# Designing a minibinder against a Flavobacteriaceae carboxypeptidase-like regulatory domain

The binder covers a surface of loops and strand residues, together with a short helical stretch toward the target's C-terminus, where aromatic and aliphatic side chains lie among charged ones. The target is the carboxypeptidase-like regulatory domain-containing protein of a Flavobacteriaceae bacterium, and the binder has 94 residues in three helices.

Target sequence: MKLFTSILMLLIVSFAGAQEKGAIQGTVLDVEANNEPLAFAKIYVKDSKANSSTDLYGTYYMNLEPGTYTLVFGFAGYQKVEVPNIIVKAGEVTTLENTILVALQIPTNLEVSKKSILKETTASLYNN

Starting binder: SEERLEKAYEKLEKIYRLSEKYATLQQELVPENKEAVELFEEVIELVKEYRKNPEEVEEVIEEQEDRVDELKDEVEEALKEAKKKLKKKAKKNQ

Predicted starting complex, target first:
Amino acid sequence: MKLFTSILMLLIVSFAGAQEKGAIQGTVLDVEANNEPLAFAKIYVKDSKANSSTDLYGTYYMNLEPGTYTLVFGFAGYQKVEVPNIIVKAGEVTTLENTILVALQIPTNLEVSKKSILKETTASLYNN
Amino acid sequence: SEERLEKAYEKLEKIYRLSEKYATLQQELVPENKEAVELFEEVIELVKEYRKNPEEVEEVIEEQEDRVDELKDEVEEALKEAKKKLKKKAKKNQ
């Protein structure tokens, strides 16, 4: 009787300690690859040093103190995606909807150059 | 000429995107093969140069597409092998 009760109380205390933190999990997809999972995408917690990366299956899992967070998803050559107002509760896992990364159609410098070239060409034709 | 210029920028964007993606994957999967990452980075630098006069360098753009496609296939094989090893490791740990 007392031994089973003591073991149960030890298990409850251990479980309660694990519930002080929560977690965020989800999957990152690559639109350019037919929405395939994107491995090694980077996830940063805004205004924090906390970060994570997706695994070979495009999934991530982050342990965080309870609170409200903004995650920034990135991958070289892709547009960054911010997901604000993520609530993390103690002992709970918050599962986000799939985060879809879209390739940079043209990096800011390339897009500016393309527009400048097109403007010059159009102006030349128009002034003739 | 406007259609040709637009197509050239589309090719540059594709080459840039693929090179960035597969350079990252290569570095994560087989970091000891620094030569492969350097080849992707070389393509990235060429793309930055091509954006100035993309219609004049179309043949070089096509060559870079072929290089990236070949390197991509090698990285995709490495990714498949890494997934296979992970599956085998997880099964053995059961």

All structures and outcomes here are computed from models of the complex, not measured. Each design is built on the incumbent, the best design so far, and compared with it. Substitutions are always in the binder, and target residues are marked as such.

## Helix 1 and the target's loops

What do E6->D and R17->Y do together? E6 grazes target K114, while R17 rests on target E32 and A103.

The design comes out level in the prediction, and neither substitution is kept. D6 forms a salt bridge with target K114 and Y17 keeps the arginine's partners, but binder Y9 loses target I117, which may offset any gain.

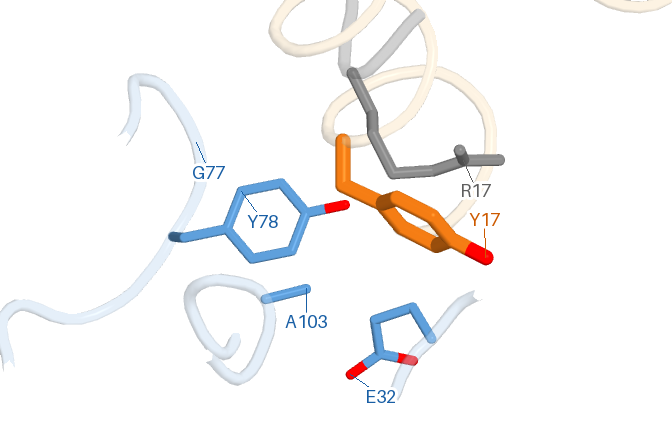
R17->Y beside target E32, G77, Y78 and A103, with the old side chain gray, the new one orange and the target's residues blue. The close-ups each come from a single predicted structure, whose polar contacts are dashed; the description keeps to bonds found in a majority of the models.

How does Y16->Q fare with R17->H? Y16 has no steady target contact, and R17 lies against target E32 and A103.

This pair comes out ahead in the prediction and becomes the incumbent. Q16 reaches target I106, while H17 keeps the old contacts and adds packing and a hydrogen bond with target Y78. A compact, polar ring plausibly suits that site, although the two substitutions cannot be credited separately.

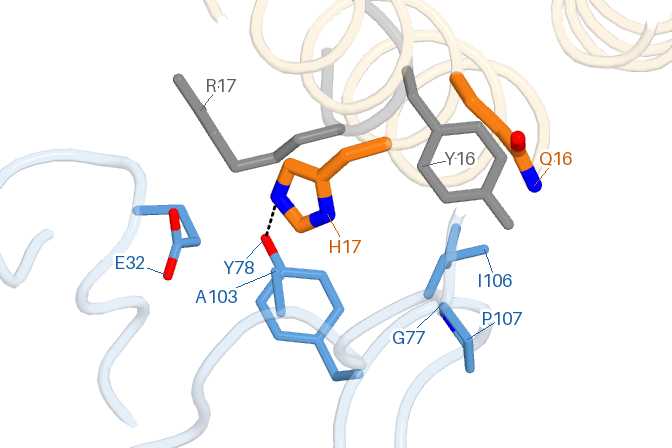
R17->H and Y16->Q near target E32, Y78, A103 and I106.

## Helix 3 and its partners on helix 1

What follows from K83->M, at a helix 3 lysine that lies against target L56 and Y57?

The design falls far behind in the prediction, with no reliable placement of the binder. Methionine keeps a long, flexible chain but lacks the charge, so lysine's charged tip may matter here.

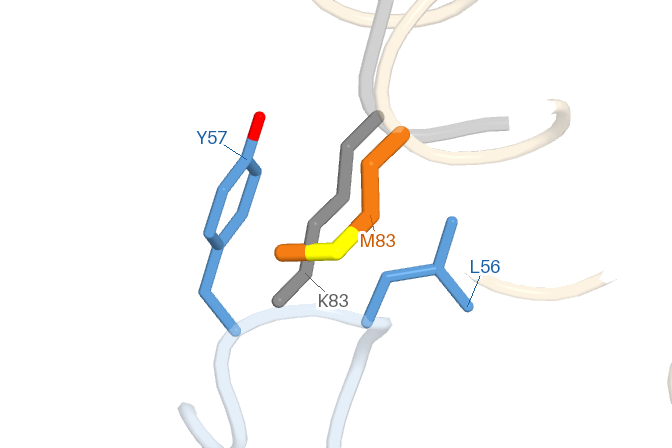
K83->M beside target L56 and Y57.

What about E2->S with A82->V? E2 touches target K114, and A82 sits against target L56.

The prediction puts this design far behind, and the binding pose is uncertain. Serine removes an acid near a lysine, and valine adds bulk at a close contact. Either could be responsible.

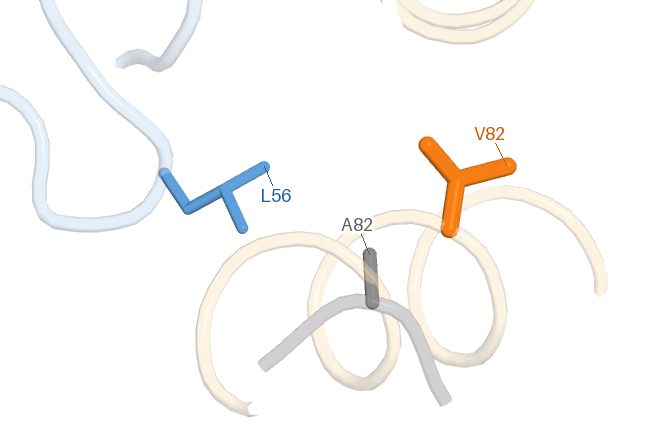
A82->V beside target L56, with the variant laid onto the earlier pose.

How does E13->V combine with K83->M? E13 only brushes target I106, whereas K83 meets target L56 and Y57.

The combination comes out far behind, without a dependable predicted pose. K83->M does this alone, so the result says little about V13 except that it offers no rescue.

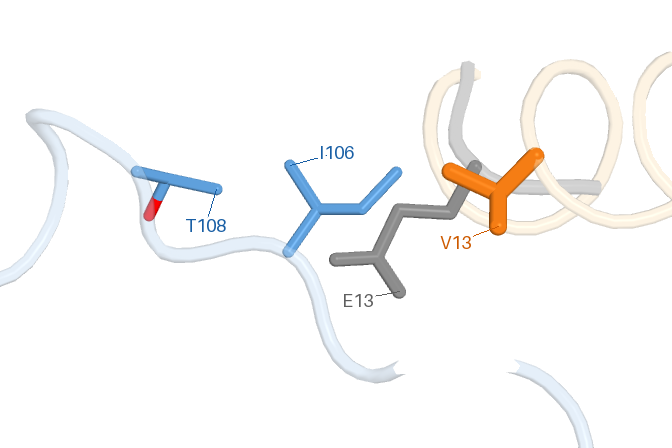
E13->V near target I106 and T108, with the variant laid onto the earlier pose.

What happens with E20->Q and L86->A? E20 lightly touches target A76 and G77, and L86 is at the fringe of target L56 and Y57.

The design moves ahead in the prediction, and both substitutions carry forward. The pose shifts, Q20 settles against target A76 and G77, and A86 just reaches target L56. A neutral amide may be easier than an acid to press against this loop, but the smaller residue at 86 could also contribute.

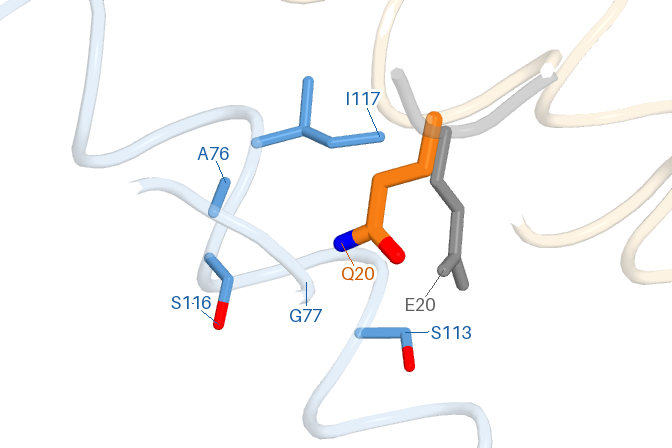
E20->Q near target A76, G77, S116 and I117, with the old binder laid onto the new pose.

## The middle of helix 1 and the L56 patch

Where do Q20->M and K21->F leave the design? Q20 rests on target A76 and G77, and K21 forms a salt bridge with target D30.

It ends up behind in the prediction. M20 adds target I117, and F21 lies against target L38, F75 and Y78. However, the salt bridge is gone, as is the hydrogen bond from H17 to target Y78. The added nonpolar packing apparently does not repay these losses.

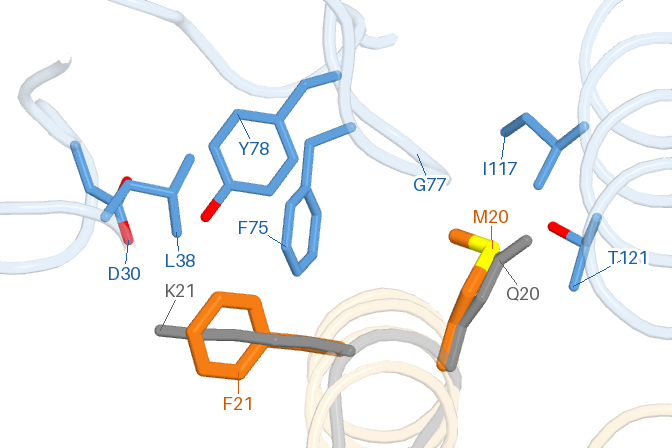
Q20->M and K21->F among target D30, L38, F75, Y78 and I117, with the old binder laid onto the new pose.

What is the effect of F40->Y with K83->I? The binder's F40, on helix 2, skims target I117, while K83 contacts target L56 and Y57.

This design trails far behind in the prediction and finds no trustworthy pose. Losing the lysine is the likelier cause, given K83->M, though the new hydroxyl at 40 is not tested alone.

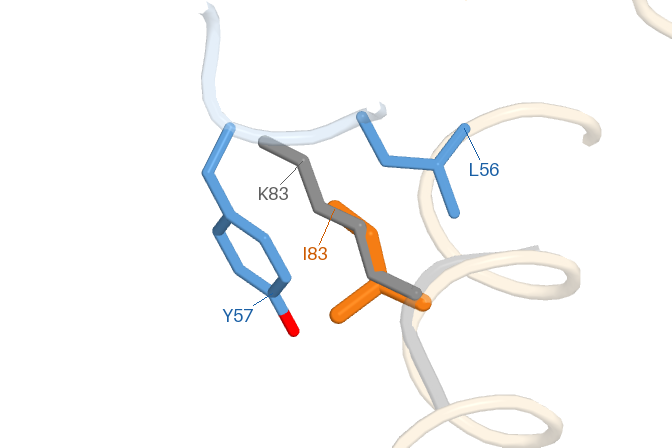
K83->I beside target L56 and Y57, with the variant laid onto the earlier pose.

How does A82->L fare by itself, where alanine meets target L56?

It comes out far behind in the prediction, and the binder cannot be placed with confidence. Leucine against leucine sounds favorable, but helix 3 may approach too closely to allow much more than a methyl group.

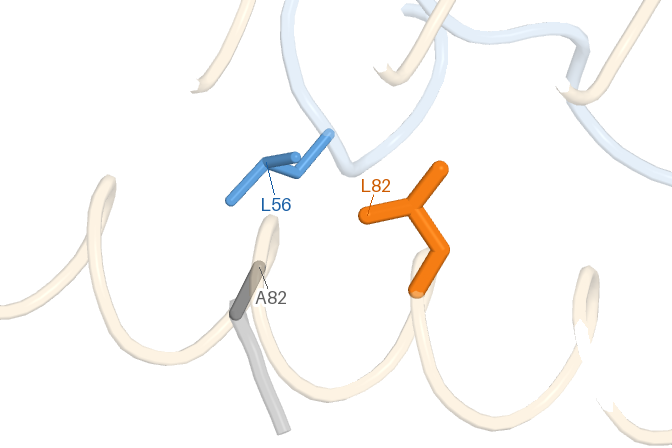
A82->L beside target L56, with the variant laid onto the earlier pose.

What does Q16->Y do? Q16 lies against target I106, and the substitution restores the starting residue.

The design comes out far ahead in the prediction and is the new incumbent. Y16 packs against target I106, P107 and S113 and hydrogen-bonds to that serine. Elsewhere, Q20 gains a hydrogen bond to target S116, Q27 gains one to the backbone of target I117, and K21 regains target F75.

Tyrosine had no steady contact here at the start, so the intervening substitutions and shifted pose probably give its ring a surface to cover. This also suggests that H17 drove the earlier gain it shared with Q16.

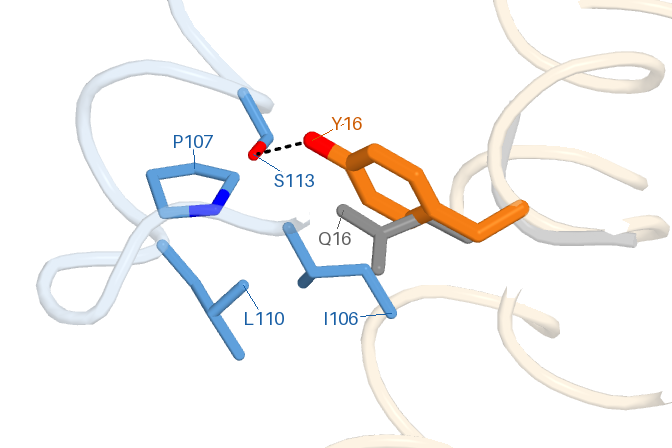
Q16->Y beside target I106, P107, L110 and S113.

What comes of T24->H with K48->M? T24 sits on target F75, and K48 lies on target L110, close to the like charge of target K114.

The prediction leaves the pair far behind. H24 keeps target F75 and hydrogen-bonds to the backbone of target F40, while M48 only grazes target I106. The pose shifts, costing Y16 its packing on target S113 and Q20 its bond to target S116. That displacement may outweigh any relief of charge repulsion.

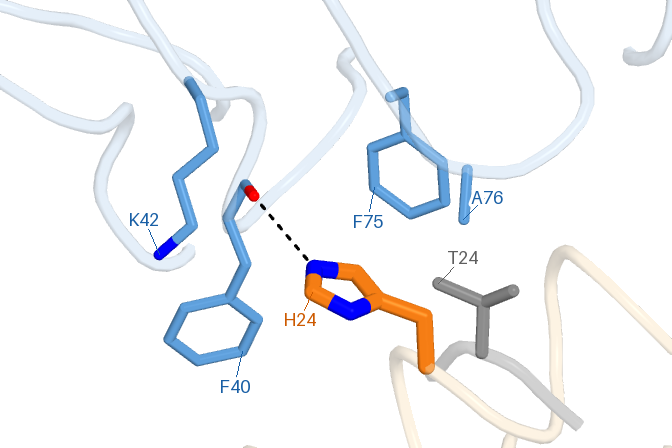
T24->H near target F40, K42, F75 and A76.

And L29->I with K83->L? L29 contacts target F40, and K83 spans target L56 and Y57.

This design lands far behind in the prediction. I29 keeps its partner, but L83 holds only target L56, and helix 2 loses contacts with target S113 and I117. Every nonpolar replacement tried at 83 has accompanied a large setback, which points to the lysine without clearing I29.

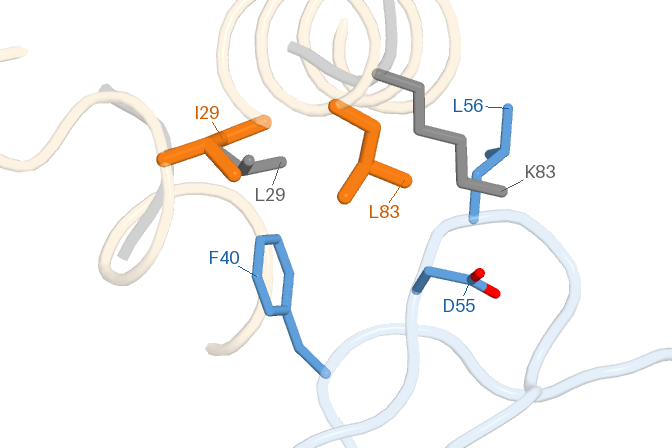
K83->L and L29->I near target F40, D55 and L56, with the old binder laid onto the new pose.

## The target's helical stretch and neighboring contacts

How does Y16->W compare? Y16 covers target I106, P107 and S113, with a hydrogen bond to the serine.

The two come out about even in the prediction, so tyrosine stays. W16 keeps the packing and adds target L110, but lacks the hydrogen bond, and Q20 loses its bond to target S116. The broader ring may compensate, suggesting that aromatic coverage is the main need here.

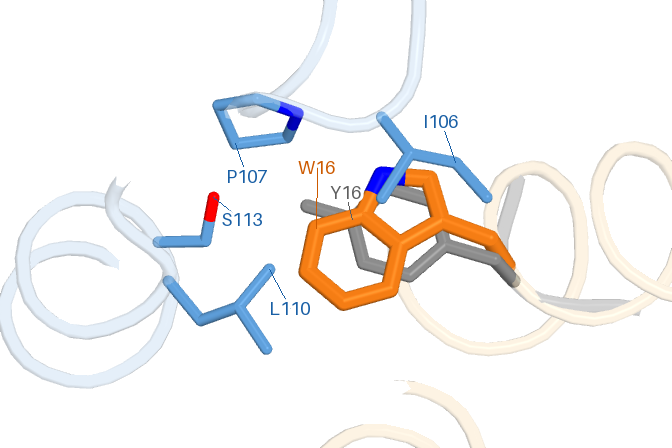
Y16->W beside target I106, P107, L110 and S113.

What does Q20->H change, given that Q20 hydrogen-bonds to target S116?

The predicted standing hardly moves, and the incumbent remains. H20 makes the same bond, so either polar side chain seems able to serve.

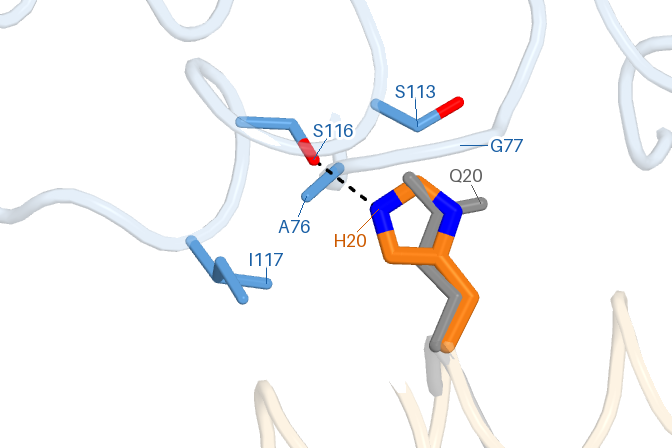
Q20->H near target A76, G77, S116 and I117.

How do K21->M and Q27->I perform? K21 pairs with target D30 and rests on target F75. Q27 packs against target I117 and hydrogen-bonds to its backbone.

They come out far behind in the prediction. M21 retains target F75 and I27 touches target T121, but neither can make the old polar interaction. Y16 and helix 2 also lose packing on target S113. As with F21, nonpolar contact seems a poor exchange for the salt bridge, though neither design isolates position 21.

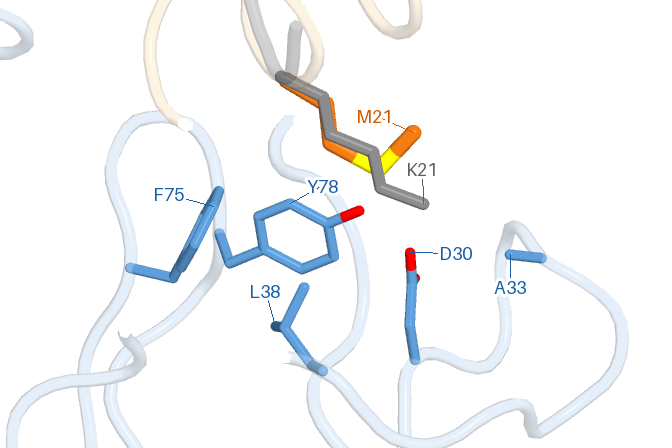
K21->M near target D30, L38, F75 and Y78.

What happens when E41->L joins E45->L on helix 2? E41 touches target I117, and E45 forms a salt bridge with target K114.

The design drops behind in the prediction. Both leucines meet target V112 and L41 keeps target I117, but the salt bridge disappears and Y16 leaves target S113. The glutamate at 45 may help hold the target's helix in register.

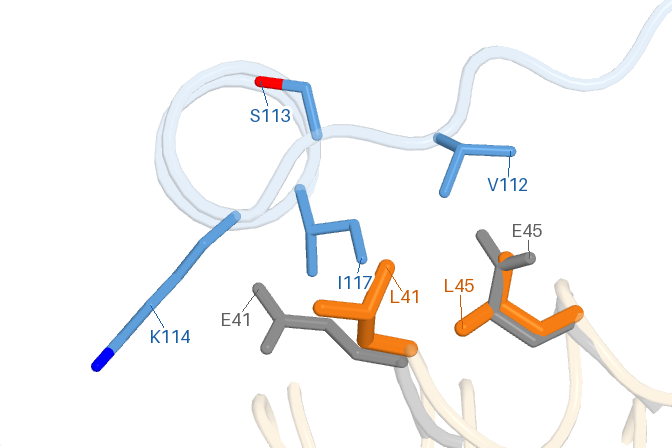
E41->L and E45->L beside target V112, S113, K114 and I117.

What does A82->V do alone, at the alanine facing target L56?

In the prediction it comes out far behind. V82 still touches target L56, but the pose shifts, and distant Y16 loses target P107 and its hydrogen bond to target S113. Together with A82->L, this suggests that extra bulk here dislodges the wider interface.

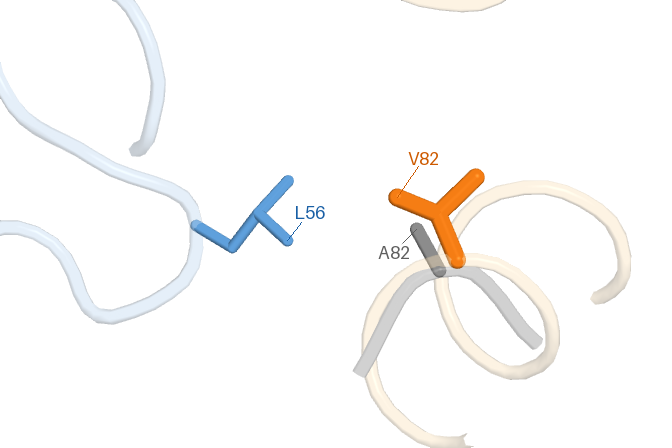
A82->V beside target L56, with the old binder laid onto the new pose.

How does the binder respond to V37->A and I44->V? V37 brushes target I117, while I44 lies against target L110, S113 and K114.

The design is roughly tied in the prediction and is not adopted. A37 remains marginal, and V44 contacts target L110 and V112. Y16 trades target S113 for L110, so this region apparently can repack around a slightly smaller nonpolar residue.

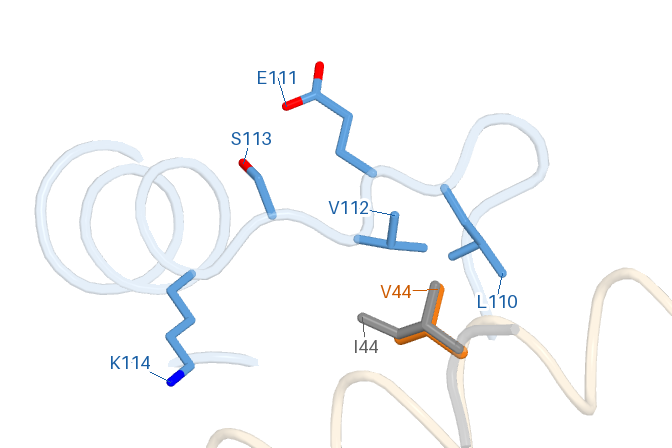
I44->V beside target L110, V112, S113 and K114.

What results from H17->R with I44->D? H17 contacts target E32, Y78 and A103, hydrogen-bonding to the tyrosine, and I44 rests on target L110, S113 and K114.

The pair comes out behind in the prediction. R17 makes a salt bridge with target E32 but gives up target Y78, while D44 leaves the old patch and only grazes target L125. The pose shifts, and Y16 loses target P107 and S113. Both the missing histidine and a charge at a nonpolar contact are plausible causes.

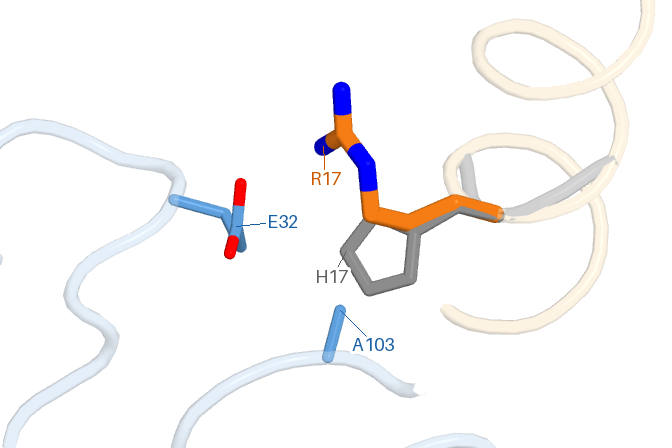
H17->R beside target E32 and A103, with the old binder laid onto the new pose.

## The complex as a whole

The best design is the incumbent established by Q16->Y. It differs from the start by R17->H, E20->Q and L86->A, and comes out far ahead of it in the prediction, with a confidently modelled interface.

Final binder: SEERLEKAYEKLEKIYHLSQKYATLQQELVPENKEAVELFEEVIELVKEYRKNPEEVEEVIEEQEDRVDELKDEVEEALKEAKKKAKKKAKKNQ

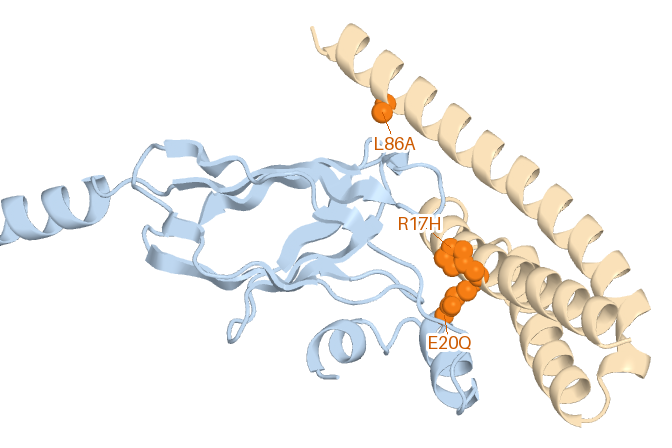
The whole final complex, with the target pale blue, the binder pale orange and side chains that differ from the start as orange spheres.

## What the target wants from a binder

On helix 1, the predictions favor an aromatic residue at 16, tyrosine or tryptophan, over target I106, P107 and S113. They also favor histidine at 17 against target Y78, and glutamine or histidine at 20 for target S116. K21 and Q27 appear worth keeping for their polar interactions with target D30 and the I117 backbone, although the evidence comes from paired substitutions. T24, L25, E28 and L29 complete this face against target F75, F40 and K42.

On helix 2, the predictions favor a nonpolar residue at 44 against target L110 and an acid at 45 for target K114, again on paired evidence. On helix 3, they favor a small alanine at 82 and lysine at 83, against target L56 and Y57.

The predictions argue against added bulk at 82, nonpolar replacements at 83, and trading salt bridges or hydrogen bonds for nonpolar contact alone. A new local contact is expected to help only if the rest of the interface stays well seated.